The target was a nuclear transport factor 2 family protein.

Target sequence: MSSEVSAVEKMLQVYFDGLYEGDTKKLGEAFHPASHLYAAAGDGKATDWPRGEWFKMVEGRPSGKAKGSARADRIVSIDFSGPTTAIAKVECQLPPRYFTDYLTLLKVDGRWQIISKTFHTVTKES

Starting minibinder: QSIYEILAELSRYFNRDRRVRLEVIRLFRGDYLVLYRDGRPIHVFRLTPEEAREARRRIRALARRR

Modelled complex:
Amino acid sequence: MSSEVSAVEKMLQVYFDGLYEGDTKKLGEAFHPASHLYAAAGDGKATDWPRGEWFKMVEGRPSGKAKGSARADRIVSIDFSGPTTAIAKVECQLPPRYFTDYLTLLKVDGRWQIISKTFHTVTKES
Amino acid sequence: QSIYEILAELSRYFNRDRRVRLEVIRLFRGDYLVLYRDGRPIHVFRLTPEEAREARRRIRALARRR
Repeated sequence: MSSEVSAVEKMLQVYFDGLYEGDTKKLGEAFHPASHLYAAAGDGKATDWPRGEWFKMVEGRPSGKAKGSARADRIVSIDFSGPTTAIAKVECQLPPRYFTDYLTLLKVDGRWQIISKTFHTVTKES
Repeated sequence: QSIYEILAELSRYFNRDRRVRLEVIRLFRGDYLVLYRDGRPIHVFRLTPEEAREARRRIRALARRR
């Protein structure tokens, strides 16, 4: 059993739980302080949020848990380039929004953390 | 990408490089197919139970050919 795969899986679980619960303490455990979130905006621009700006958005709205949203989290794959660097592809949802995330990961001071989240959102009628 | 395509790709790594190991592991969220090189994980794919059974079967067959 690889301890590195297990460690990344556990960190990603904290991310999934934090996202669903709207829990910025959990999200702060998963995201490095220097981390940013990126997405293509519909106007030809790129979204670029430092994690702290994203946390304000999370705290400013009802969580998926508070709304009773259906939850479906999935780790698709993880690629390691070395002992400190990886990328994970994951899927999660806060219906009617469905996310595919590319999470770039660093191991710093013995901990795996998200240094960037680049994501794509699909909104579906349910 | 199907499990068959993933296994074919990883089998090429296995056949090319004796430092490569393939394994199906069970972790908290379920089963994963892992390619290791020099004892370090490189490529990791989440598997369904059916995919894990197929992957184990194919990995055993590959190992017997070495």

Every structure here, and every verdict on whether binding rose, fell or held, was computed rather than measured.

The first trial put Leu27Gly, Arg29Lys, Tyr32Lys and His43Asn into the binder, and predicted binding suffered badly. Leu27 had rested against the target's helix at Val5, Ser6 and Glu9. Arg29 had reached from a loop to hydrogen-bond with target Gln13 and the Asp73 backbone, while Tyr32 and His43 bonded to target Glu9 and Asp79, respectively. The variant could not be placed reliably, perhaps because so many contacts were disturbed together. The starting design remained the template, the best so far.

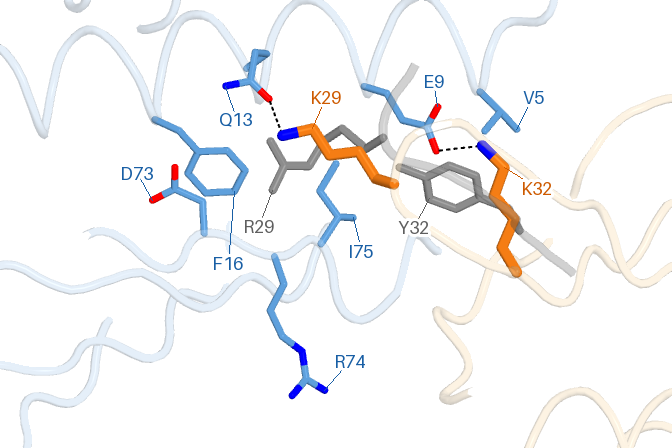
Arg29Lys and Tyr32Lys, with old side chains in gray, new ones in orange, and target residues including Glu9, Gln13 and Asp73 in blue. Each close-up shows one of several predicted models, with close polar atoms joined by dashes; a bond that most other predictions lack is treated as absent in the text.

With Phe28His, Arg29Asn and Pro41Val in place, the binder was predicted to hold the target much more loosely. Asn29 kept the bond to the target's Asp73 backbone but lost arginine's other contacts, plausibly for lack of reach. The hydrogen bonds from binder positions 28 and 32 to target Glu9 also went, while Val41 touched the same residues as proline had.

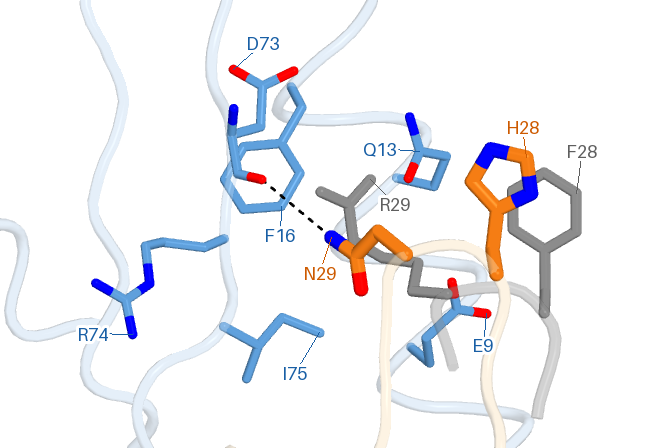
Arg29Asn and Phe28His, shown with target Glu9, Gln13 and Asp73.

After Glu23Asp and Ile25Arg, both in the binder's first strand, the computed affinity was lower. Position 23 had no lasting contact either way. Arg25 traded isoleucine's packing against target Val5 for hydrogen bonds to target Ser6 and the Ser2 backbone, and binder Leu27 and Arg29 lost some packing. The polar gains apparently did not repay those losses.

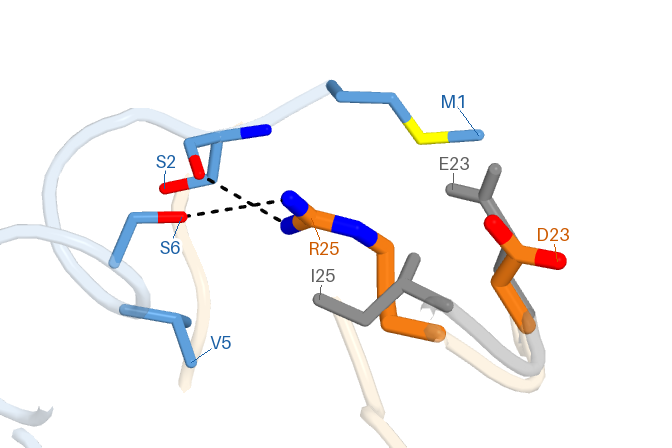
Ile25Arg and Glu23Asp, shown with target Ser2, Val5 and Ser6.

Combining Ile25Lys, Arg29Tyr, Ile42Met and Val44Lys made the binder far inferior to the template in modelled binding, and no dependable complex emerged. Val44, on the binder's third strand, had paired backbones with target Ile78 and nestled among target Val5, Ile78 and Phe80. A charge in that greasy patch was probably costly, though the mutations could not be judged separately.

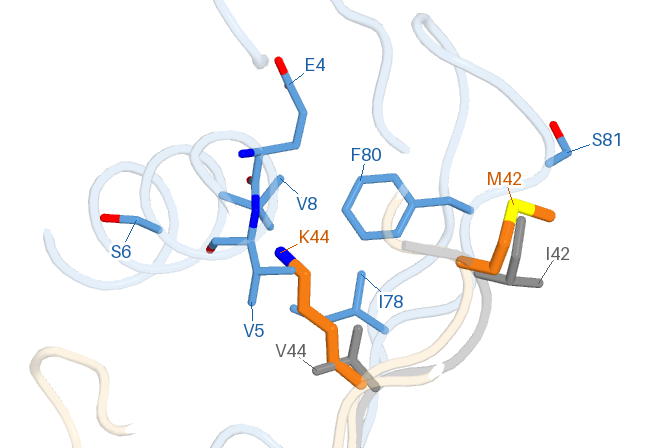
Val44Lys and Ile42Met laid onto the earlier design's pose, with target Val5, Ile78 and Phe80.

Adding Glu23Ala, Ile25Gln and Arg26Ser to the binder made predicted binding weaker. Positions 23 and 26 had no regular partner on the target before or after. Gln25 only grazed target Ser2 and Val5, which again suggested that Val5 preferred a hydrophobic neighbour such as isoleucine.

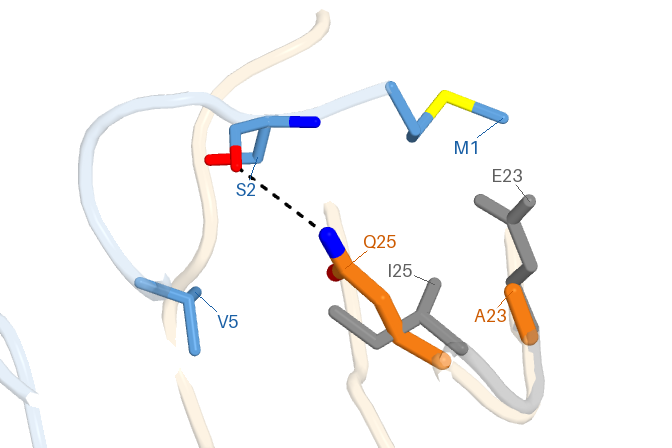
Ile25Gln and Glu23Ala, shown with target Met1, Ser2 and Val5.

My read on Pro41Val with Ile42Asn, going by the prediction, was a loss in affinity. Val41 stayed against target Phe80 but exchanged target Val5 for Glu4. Asn42 kept the backbone pairing with Phe80 and added another hydrogen bond to that backbone. Leaving Val5 may have outweighed the extra bond.

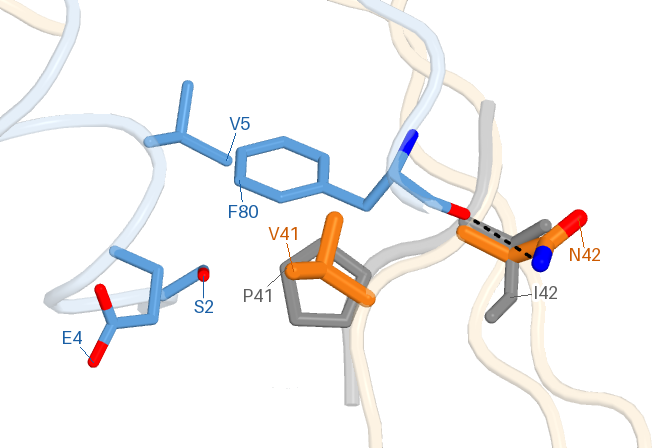
Pro41Val and Ile42Asn, shown with target Glu4, Val5 and Phe80.

As for Phe28Ser with Ile42Arg, predicted binding improved, and this variant became the template. Ser28 retained the loop's backbone bond to target Glu9 and added a second, a hydroxyl being a good partner for a carboxylate. Arg42 kept its pairing with target Phe80 and gained a bond to that backbone. Asn42 had done likewise in a losing variant, so that bond alone did not guarantee a gain.

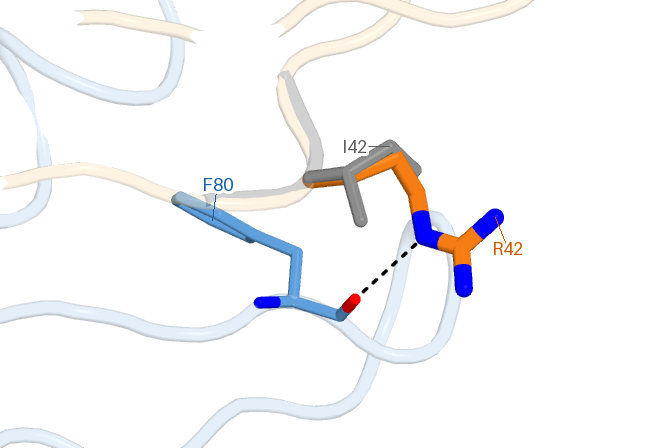
Ile42Arg, shown with target Phe80.

Once Leu27Asn, Arg29Asn, Tyr36Met and His43Arg were introduced, the modelled grip was far looser. Both asparagines bonded to target Glu9, but the broad contacts of Leu27 and Arg29 vanished, as did both bonds from binder Ser28. Met36 gave up tyrosine's contact with target Met1, and Arg43 merely brushed target Asp79 despite their opposite charges.

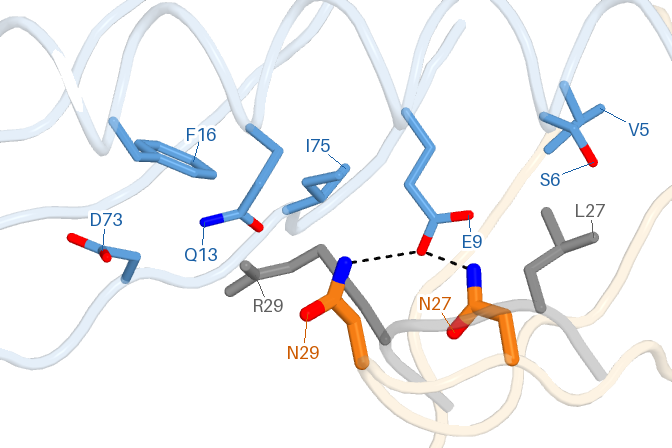
Arg29Asn and Leu27Asn, shown with target Val5, Glu9 and Gln13.

After Gly30Tyr, Pro41Ser and Arg46Lys, the expected affinity was much lower. Pro41 had lain against target Val5 and Phe80, Gly30 had skimmed target Glu9, and Arg46 had paired backbones with target Val76. Small, polar serine probably suited proline's hydrophobic spot poorly, but without a trustworthy bound structure that remained a guess.

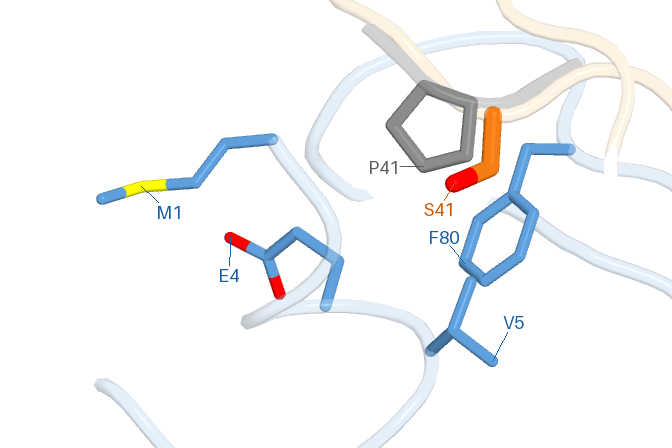
Pro41Ser, shown with target Glu4, Val5 and Phe80.

In terms of predicted binding, Leu27Met with Arg42Tyr left the binder far behind the template. Met27 lost touch with target Ser6, and Tyr42 kept only the backbone pairing with target Phe80. The binder's loop lost its backbone bonds to target Glu9, while Arg29 gained a salt bridge with target Asp73 but approached the like-charged target Arg71. No single cause stood out.

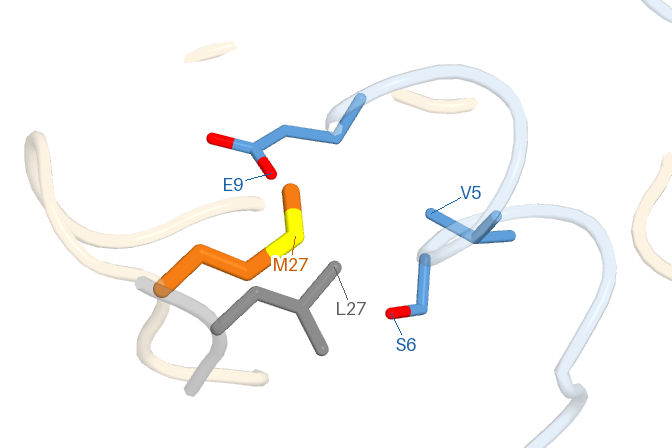
Leu27Met, shown with target Val5, Ser6 and Glu9.

Adding Leu27Met, Arg29Met, Tyr32Glu and Tyr36Phe was predicted to weaken binding greatly. No convincing arrangement on the target was found, so only chemistry offered clues. Methionine could not reproduce Arg29's side-chain hydrogen bonds, and Glu32 put an acid where tyrosine had bonded to the target's acidic Glu9.

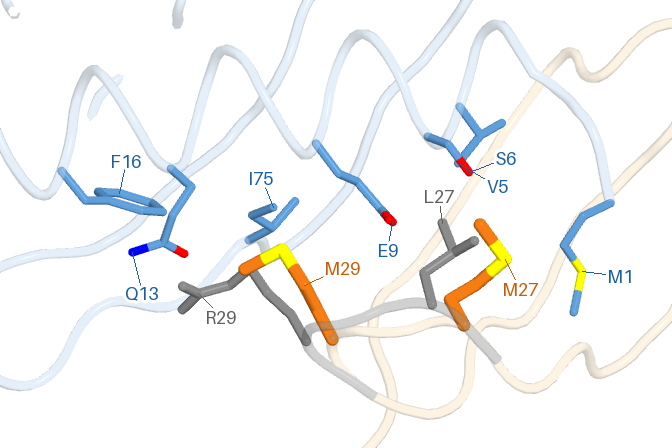
Arg29Met and Leu27Met, shown with target Val5, Glu9 and Gln13.

On Leu27Ser, Ser28Asp and Gly39Gln, the computed verdict was a drop in affinity. Ser27 replaced leucine's packing along the target helix with a hydrogen bond to its Glu9. Asp28 lost both of serine's bonds to that glutamate, plausibly through repulsion, and Gln39 found no lasting partner. Binder Ile25 also came away from target Val5.

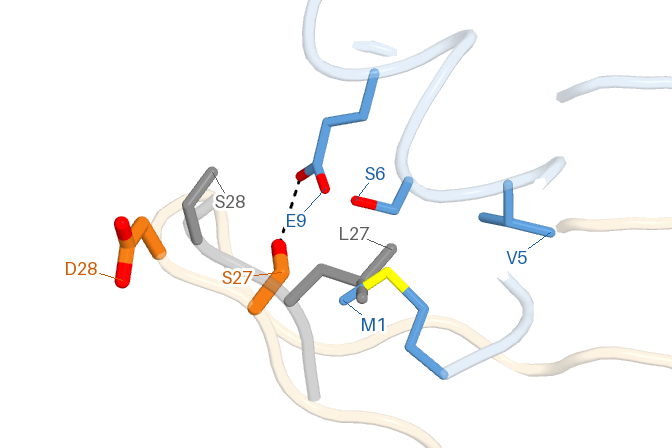
Leu27Ser and Ser28Asp, shown with target Val5, Ser6 and Glu9.

In the case of Arg29Ile, Tyr36Gln, Arg40His and Arg42Ala, modelled binding suffered heavily. Ile29 still leaned on target Phe16 and Ile75 but made none of arginine's hydrogen bonds. Gln36 and His40 offered little contact, Ala42 kept just the backbone pairing, and binder Leu27 slipped off target Val5 and Ser6.

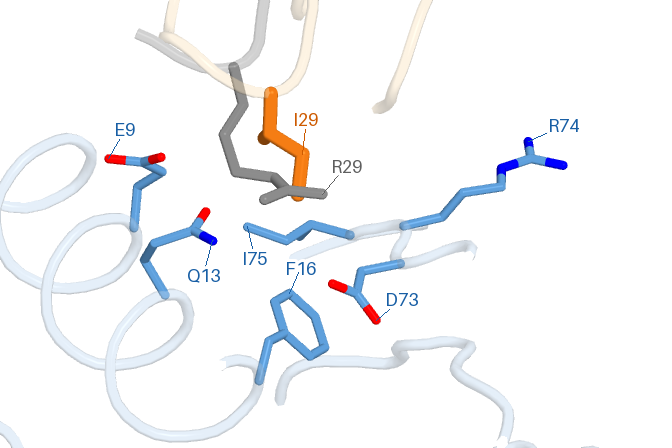
Arg29Ile, shown with target Gln13, Phe16 and Ile75.

With Arg29Leu, Tyr32Asn, Tyr36Ile and His43Lys, the binder was expected to bind far more loosely. Leu29 retained only packing against target Glu9, Asn32 lost tyrosine's bond to it, and Ile36 no longer reached target Met1. Lys43 did form a salt bridge with target Asp79, which apparently could not compensate.

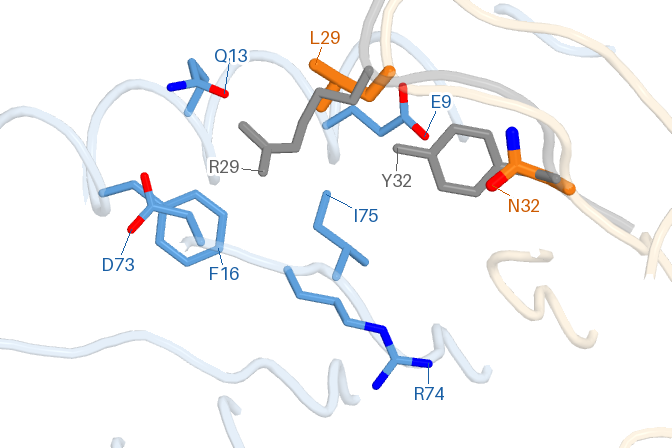
Arg29Leu and Tyr32Asn, shown with target Glu9, Gln13 and Ile75.

After the binder mutations Ser2Thr, Arg21Glu, Gly30Lys and Phe45Tyr, the predicted affinity was higher, and all four entered the template. Their own contacts explained little: Tyr45 lay against target Ser77 as phenylalanine had, Glu21 grazed target Met1, and Thr2 and Lys30 had no stable partners. Elsewhere, binder Tyr32 gained packing with target Ile75, and binder Arg46 with target Val76, though it now sat near the target's positive Arg74. The loop lost its backbone bonds to target Glu9, so those seemed dispensable.

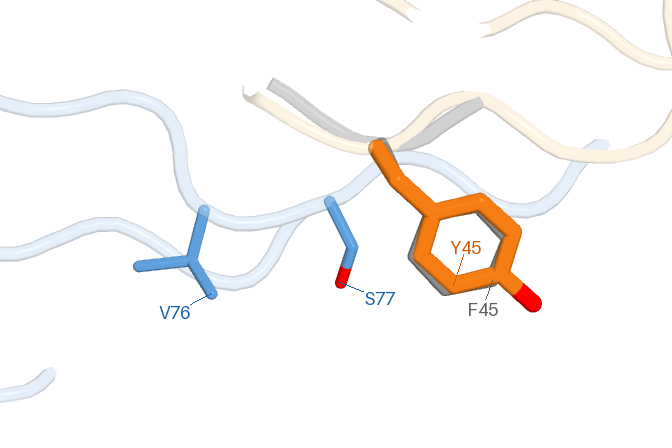
Phe45Tyr, shown with target Val76 and Ser77.

Ile3Phe, Arg46Leu and Glu54Ala made the binder superior to the template in computed binding, and they were carried forward. Leu46 preserved the backbone pairing with target Val76 and packed across target Arg74, Ile75 and Val76. Replacing a like-charge encounter with nonpolar contact was the likeliest explanation, although no variant separated it from the two helix mutations, which made no persistent target contact. Binder Lys30 also gained a bond to the target's Asp73 backbone.

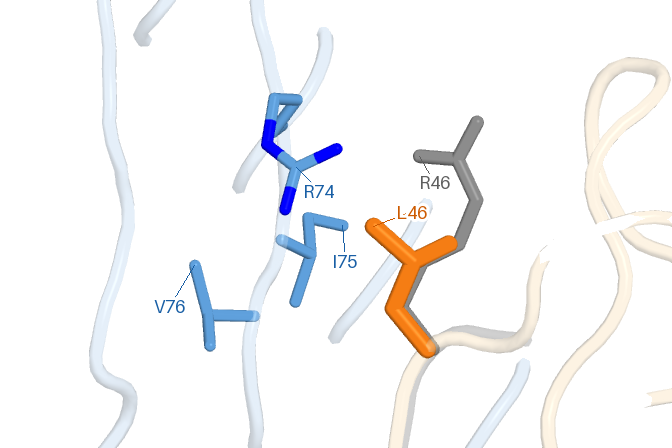
Arg46Leu, shown with target Arg74, Ile75 and Val76.

Adding Leu35Met and Ala61Glu made no real difference to predicted binding, so the template stayed as it was. Neither position, in the binder's second strand and second helix respectively, engaged the target steadily before or after.

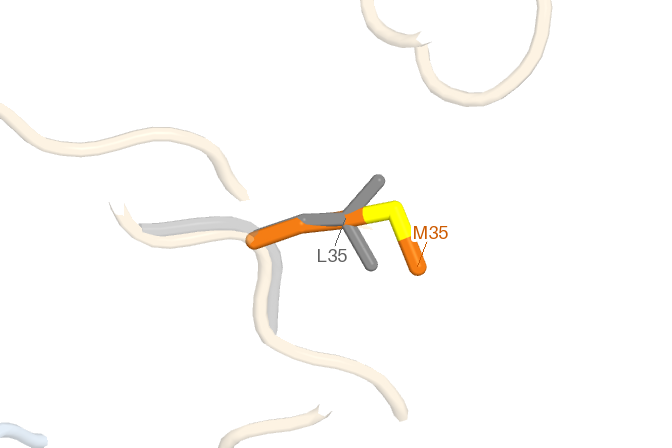
Leu35Met, with no target residue near enough to be drawn.

The best design overall carried Ser2Thr, Ile3Phe, Arg21Glu, Phe28Ser, Gly30Lys, Ile42Arg, Phe45Tyr, Arg46Leu and Glu54Ala. It was predicted to bind far better than the start, with a confidently modelled interface.

Final sequence: QTFYEILAELSRYFNRDRRVELEVIRLSRKDYLVLYRDGRPRHVYLLTPEEARAARRRIRALARRR

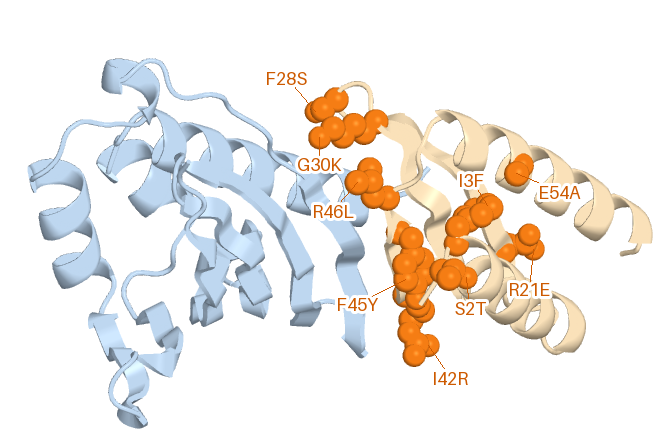
The whole final complex, with the target in pale blue, the binder in pale orange and side chains that differ from the start as orange spheres.

What the predictions favored was a binder strand laid along the target's, with positions 42, 44 and 46 pairing backbones with target Phe80, Ile78 and Val76. Around target Val5 they favored the binder's nonpolar Ile25, Leu27, Pro41 and Val44, and beside target Arg74, leucine rather than arginine at 46. The best design's polar contacts included binder Ser28 to target Glu9, His43 to target Asp79, and Lys30 to the target's Asp73 backbone. Its aromatic Tyr32, Tyr36 and Tyr45 covered target Ile75, Ser2 and Ser77.

The choices to avoid, as far as combined mutations could show, were polar or charged residues in the nonpolar cluster, acids facing target Glu9, and giving up broad packing for an isolated hydrogen bond. Keeping binder Arg29 also looked prudent, since every variant replacing it was predicted to bind far worse, although it was never changed alone and was not among the final design's steady contacts.